Q: The target is a GNAT family acetyltransferase from Actinocorallia herbida.

Target sequence: MCDGAMTHDALIIRSATEQDIPAIIELIDRRAAWLRTMGTDQWARPWPDEEGRALRIREGLKCGKTFVVAGDDGALVATVSITRRRNPSLWKDDPADAVYLHRLVVDRTVAGRKLGGHLIHWAGAAYLGAQRIRIDVWSDNPGLHAYYRDIHFDFVETDASGAPVPALAKEEWPSGVLLEKVVEPYLTTWPESVHFTPVGDDLLSELGWRTR

Starting binder: MEKYTKEELAEYFFVMYIKAVAKSIKEKNKDSEENKEKFNKIAEKIKEKYKDYISEDFADRAIKLVAKIFDQ

Modelled complex:
Amino acid sequence: MCDGAMTHDALIIRSATEQDIPAIIELIDRRAAWLRTMGTDQWARPWPDEEGRALRIREGLKCGKTFVVAGDDGALVATVSITRRRNPSLWKDDPADAVYLHRLVVDRTVAGRKLGGHLIHWAGAAYLGAQRIRIDVWSDNPGLHAYYRDIHFDFVETDASGAPVPALAKEEWPSGVLLEKVVEPYLTTWPESVHFTPVGDDLLSELGWRTR
Amino acid sequence: MEKYTKEELAEYFFVMYIKAVAKSIKEKNKDSEENKEKFNKIAEKIKEKYKDYISEDFADRAIKLVAKIFDQ
């Protein structure tokens, strides 16, 4: 039985649909509101403006590259958007097996369950076929850097002290610290409390999956 | 909630993973032989990561089947 903060007995990772848009925006807005109480300037104002941010969210959702985690009551507790196209000002190479994360939000009610790491792995590796999962993060947010290090991302560049070196000066692009995770087999760490809905596939049928 | 064995999950993720890799390769380049060569190199690395979870026979059949998308 759970004690303490709000919890869900089962969490479901899946692709987002159009019906999820209002809940995704609400999740992002809750995170933005919480960040303002913390005194950070990250997400202090929508970039480039409210409409531009909303449009980027909608475009990500429309192309089916946005993923969510839902609790057993249907409430969304996490989201991430993923692209195959890199920002070439930040990333100088373009490996075919890389994907790029955007707008990872994990609701505070489920913090501490490593949910962000599981969502990233499923969506990037298992669903999109990435061997390399990449992110650019806010340069002036060492807590965020530590978060990604804790889920096995490595800084692309560090100075002699081990501090990350941004790919672009923060005056040019405030989210210039680059991190990359090389995918490992998922199965040894798949949590029993996280479920997914398998996507049916003719290849699985032809291979005799679950019919032996 | 439906339950899967560890082997069934591994088989599922392996197939979906290599299928997504193949689609990504095909989207970026139209040269069928270059695509097959690149796919096979990546798929063999993925197969090695899964060696303790799925049979080599399943993996080899899956790789061969997925590679057919480059012939279309």

A: All structures and binding effects here are a model's predictions, not measurements.

Q: Should I expect E8R/K38A to boost binding?

A: No, expect a decline. The binder's Arg8 keeps Glu8's hydrogen bond to the backbone of target Trp209, but loses the packing and the salt bridge to target Arg210, bonding to its backbone instead. Position 38 has no steady contact either way. The starting design remains the parent, the best so far.

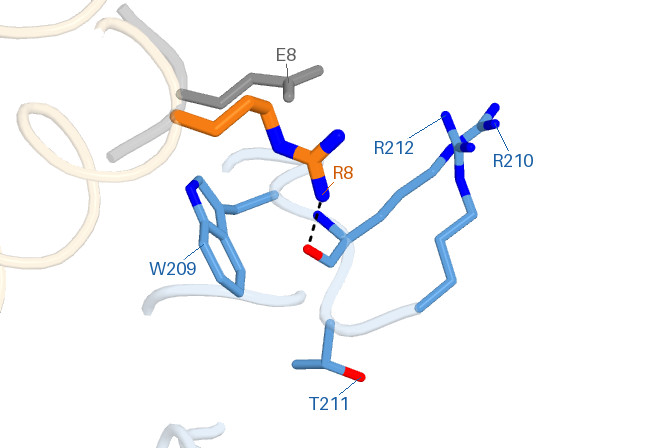
E8R beside target Trp209 and Arg210, with the old side chain gray, the new one orange and target residues blue. The close-ups each come from a single predicted structure, whose polar contacts are dashed; the description keeps to bonds found in a majority of the models.

Q: Suppose Y4Q/E27D/F58E were introduced. What would happen to binding?

A: It would probably weaken greatly, and no reliable pose emerges. In the parent, Tyr4 rests on target Pro198, Trp209 and Arg210, and Phe58 on target Leu207, while Glu27 only grazes the target. Polar replacements for those rings plausibly suit these largely greasy surfaces poorly. The parent stays.

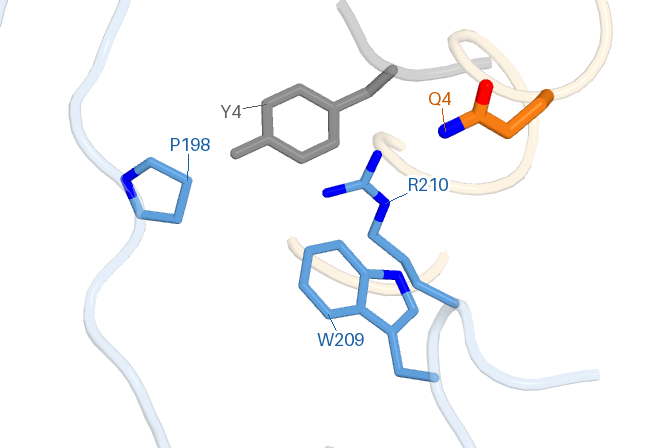
Y4Q laid onto the parent's pose, near target Pro198, Trp209 and Arg210.

Q: Does E8K/K38Q improve recognition of the target?

A: No, predicted recognition is about the same, so the parent stays. Binder Lys8 keeps its backbone bond and packing with target Trp209, and Gln38 makes no steady contact. The salt bridge to target Arg210 disappears here too, so its loss alone probably doesn't explain the decline with E8R/K38A.

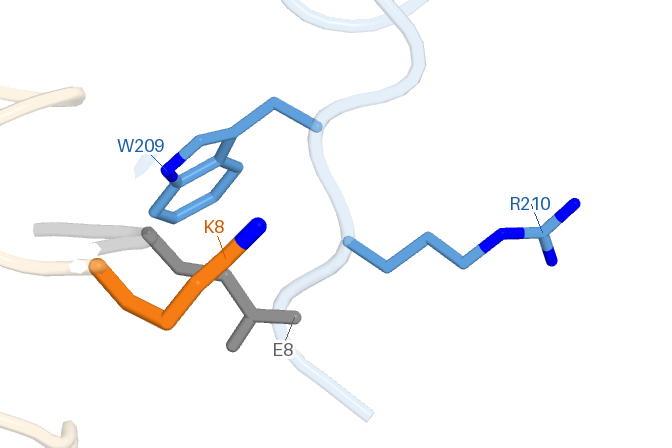
E8K beside target Trp209 and Arg210.

Q: Should I expect a boost from A20D/V66A?

A: No, a decline is likely. Both positions, on the first and third helices, only brush the target before and after. Elsewhere, binder Lys28 loses its salt bridge to target Asp94, and binder Tyr17 shifts from target Gln131 to Leu128. The cause is unclear, and neither mutation is kept.

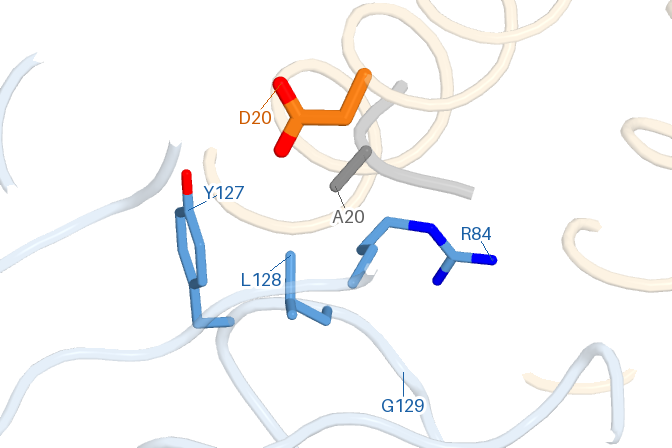
A20D near target Arg84, Tyr127, Leu128 and Gly129.

Q: What would happen with Y17G/K28R?

A: Binding would likely improve. On the first helix, Arg28 keeps the salt bridge to target Asp94 and adds packing on Asp94 and Ala96. Gly17 gives up tyrosine's packing on target Gly129 and Gln131, while the binder's Ile46 and Lys49 now reach Gln131. Removing the ring may let the second helix approach, though either mutation could be responsible. This becomes the parent.

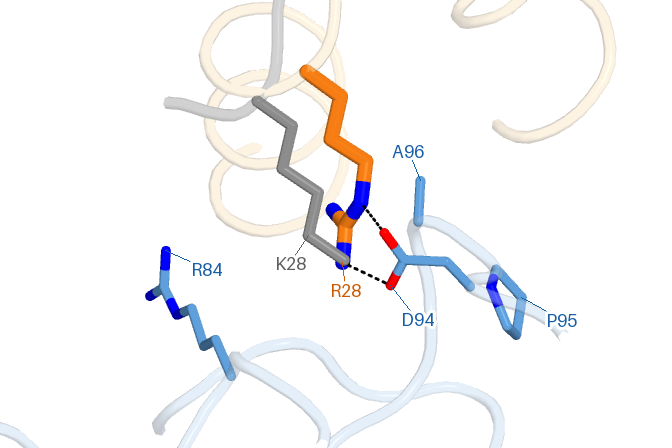
K28R with target Arg84, Asp94, Pro95 and Ala96.

Q: Does I46R/K49N/L65N improve recognition?

A: Yes, predicted recognition improves greatly. On the second helix, Ile46 lay against target Gln131, whereas Arg46 hydrogen-bonds to the backbone of target Ala125 and Ala126, where a helix end probably offers carbonyls suited to arginine. Asn49 loses lysine's bonds to target Gln131 and Val183, but stays on Pro185 and bonds backbone to backbone with Tyr186. Asn65 keeps target Leu203 while releasing Glu206 and Leu207. All three go into the new parent, their separate contributions unknown.

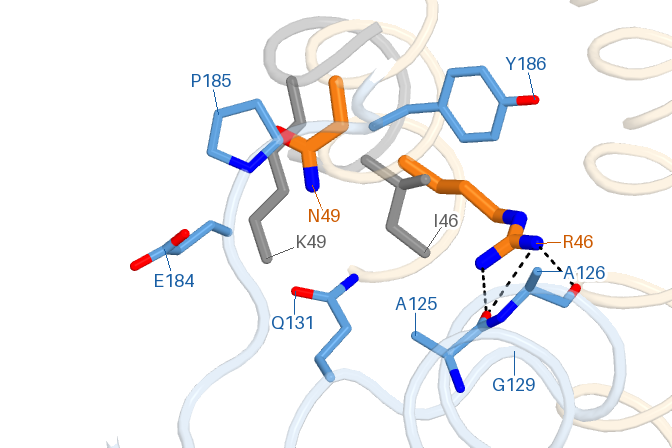
I46R and K49N near target Ala125, Ala126, Pro185 and Tyr186.

Q: Should I expect F13N/R28K to boost binding?

A: No, expect a steep decline, with no dependable pose. The parent's Phe13 sits against target Trp122, Ala126 and Phe196, a hydrophobic patch that asparagine would probably cover poorly. Its Arg28 bonds to the backbone of target Arg84, Asp94 and Pro95, a network lysine is less equipped to sustain. The parent stays.

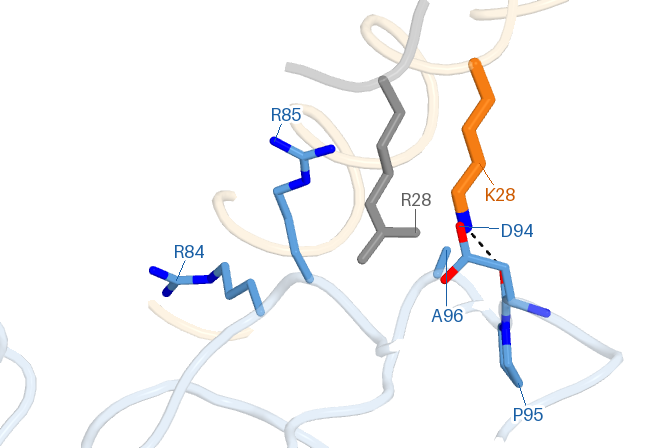
R28K near target Arg84, Arg85, Asp94, Pro95 and Ala96.

Q: Suppose V15A/R28K/Y53F were introduced. What then?

A: Binding would probably weaken, so the parent stays. Binder Lys28 keeps the salt bridge to target Asp94 and the bond to Arg84, but loses arginine's other backbone bonds and packing. Ala15 holds target Leu203 but no longer Leu204, and loop residue 53 slides from target Tyr186 to Leu187. The thinner contacts at 15 and 28 may both matter.

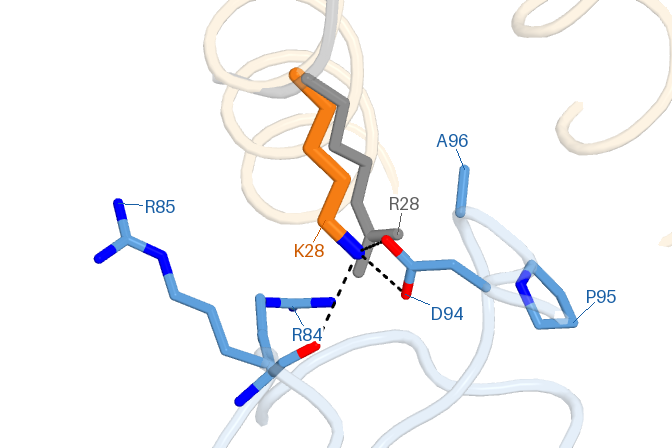
R28K beside target Arg84, Asp94 and neighboring loop residues.

Q: Does E11I/A20M/Y53E/F58W improve recognition?

A: No, predicted recognition is far worse, and the binder docks differently. Its positions 11 and 58 lose their hold on target Trp209, Leu207 and Arg212. Met20 lies near target Trp47 and Trp173, where Ala20 touched Leu128, and Glu53 pairs with target Arg86 instead of packing on Tyr186 and Thr188. Methionine may be too bulky for the original site, but nothing isolates it. The parent stays.

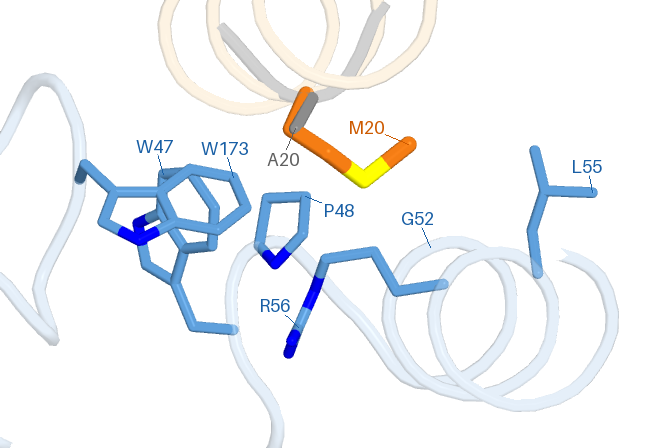
A20M near target Trp47, Pro48, Arg56 and Trp173, with the parent laid onto the mutant's pose.

Q: Should I expect a boost from F13A/R28K/N49R/F70I?

A: No, expect a large decline. Binder Ala13 reaches only target Ala126, leaving Trp122 and Phe196, and Lys28 holds only Asp94. Arg49 trades target Pro185 and Tyr186 for bonds to Gln131 and Val183, while position 70 stays clear of the target. Lost aromatic packing is a plausible contributor. The parent stays.

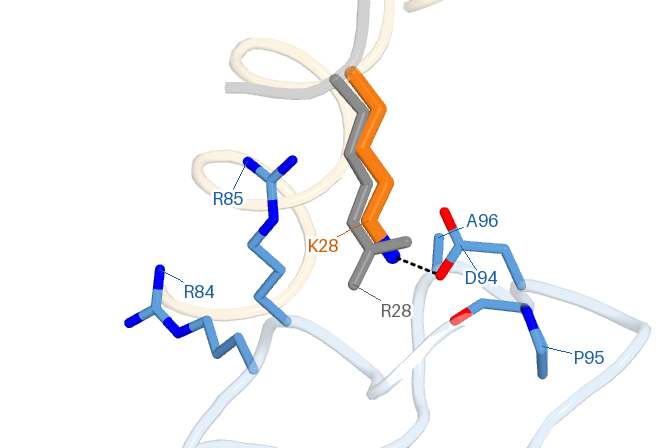
R28K with target Asp94 and nearby Arg84, Arg85 and Ala96.

Q: What would G17Y/R46I/N49K/N65L do to binding?

A: It would probably weaken sharply. This restores the starting sequence except for Arg28. Binder Tyr17 regains target Gln131, and Leu65 regains Glu206 and Leu207, but the backbone bonds from binder positions 46 and 49 vanish. Arg28 alone evidently cannot sustain the predicted gains, and the parent stays.

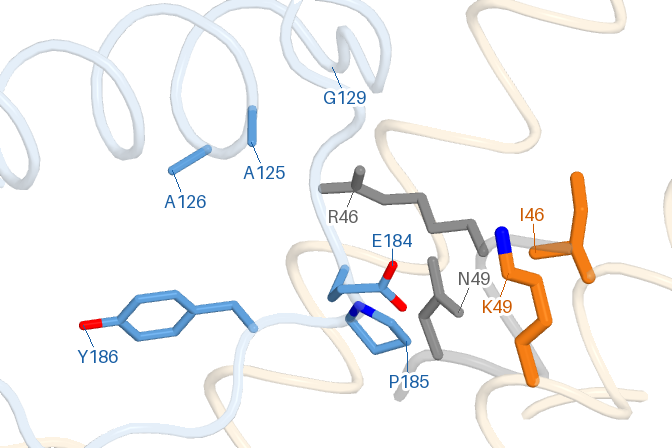
R46I and N49K near target Ala125, Ala126, Pro185 and Tyr186.

Q: Does E8H/A10S/G17F/I42M improve recognition?

A: No, predicted recognition is much worse, with no trustworthy pose. The parent's Gly17 lies alongside target Ala126 through Gly129, where a ring may crowd the fit. However, the parent's Glu8, Ala10 and Ile42 also touch the target, at Arg210, Tyr186 and Asp97 respectively, so the cause is uncertain. The parent stays.

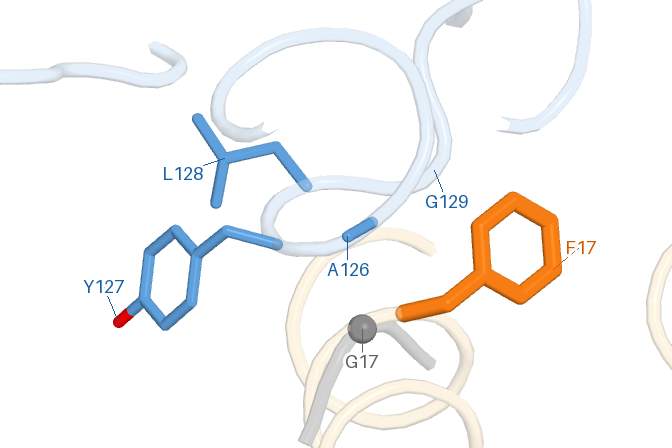
G17F beside target Ala126, Tyr127, Leu128 and Gly129.

Q: Should I expect K6T/Y50M to boost binding?

A: No, a large decline is likely. Binder Lys6 packed on target Thr188 and Tyr50 on target Tyr186, whereas both replacements merely skim Leu187. Binder Met16 also loses target Tyr127. The original residues may help brace the binder against the loop around Tyr186. The parent stays.

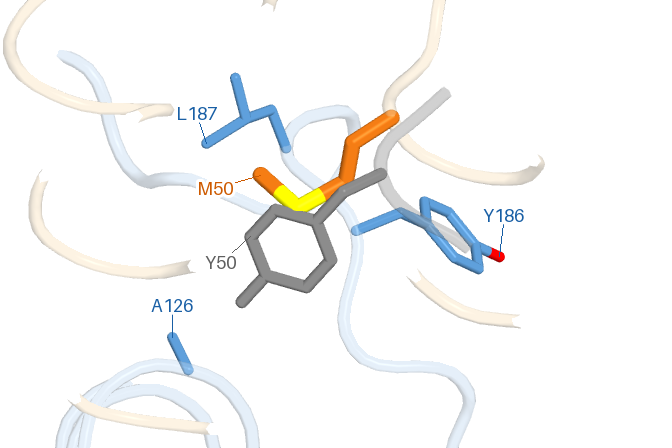
Y50M near target Ala126, Tyr186 and Leu187.

Q: Suppose L9Y/A20S/F58Y/D71S were introduced. What would happen?

A: Binding would likely improve. Binder Leu9 hardly reached the target, but Tyr9 packs on target Trp190 and Phe196 and hydrogen-bonds to the Phe196 backbone. Ser20 keeps alanine's packing on target Leu128, adding hydrogen bonds to its backbone and to Arg84. Tyr58 retains target Leu207 but not Arg212, and position 71 has no steady contact. Tyr9 and Ser20 look the likeliest contributors, and all four enter the new parent.

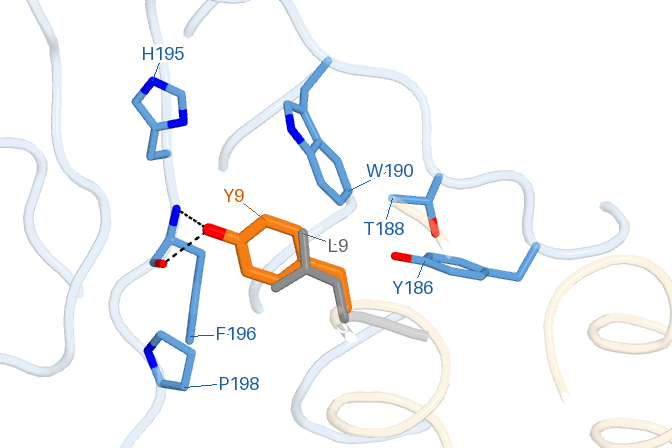
L9Y near target Trp190, Phe196 and Pro198.

Q: Does K3A/A10V/R28E/V66S improve recognition?

A: No, predicted recognition is far worse, and no convincing pose forms. Binder positions 3, 10 and 66 had little or no target contact, whereas Arg28 paired with target Asp94. Glutamate there would probably repel Asp94 and cannot donate arginine's hydrogen bonds, though the other mutations may contribute. The parent stays.

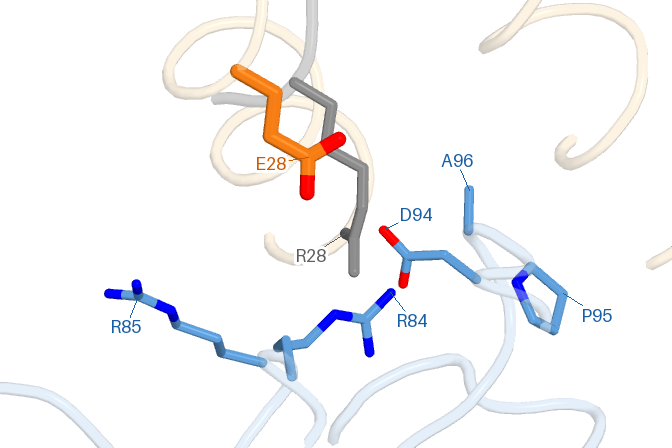
R28E near target Arg84, Arg85, Asp94 and Ala96.

Q: Which design is best overall?

A: The one carrying L9Y/Y17G/A20S/K28R/I46R/K49N/F58Y/L65N/D71S. It is predicted to bind far better than the start, with a confidently modelled interface.

Its sequence: MEKYTKEEYAEYFFVMGIKSVAKSIKERNKDSEENKEKFNKIAEKRKENYKDYISEDYADRAIKNVAKIFSQ

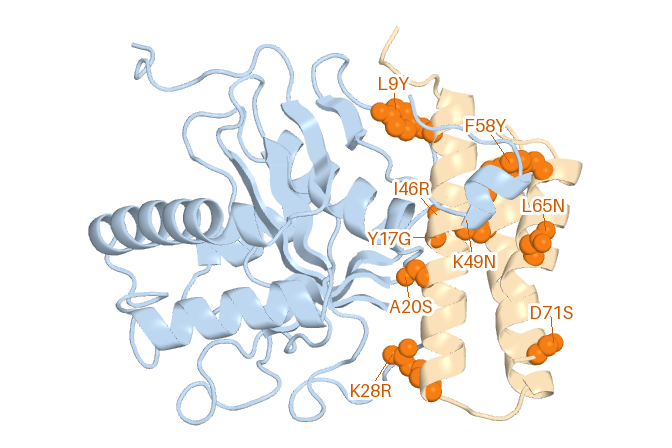
The final complex, with the target pale blue, the binder pale orange and side chains that differ from the start as orange spheres.

Q: What does this target want from a binder?

A: The predictions favor aromatic binder residues at 4, 9, 12 and 13, covering target Tyr127, Trp190, Phe196, Pro198 and Trp209. Binder Val15 and a Phe or Tyr at 58 suit target Leu203, Leu204 and Leu207. Small residues, Gly17 and Ser20, fit beside target Tyr127 through Gly129. Polar anchors come from binder Arg28 at target Asp94 and Arg46 at the backbone of target Ala125 and Ala126, with binder Asn49 against target Pro185.

The predictions disfavor removing the rings at binder positions 4, 13 or 50, adding bulk at 17 or 20, and replacing Arg28 with lysine or glutamate. Every mutant combined several mutations, so these preferences for individual positions remain inferences.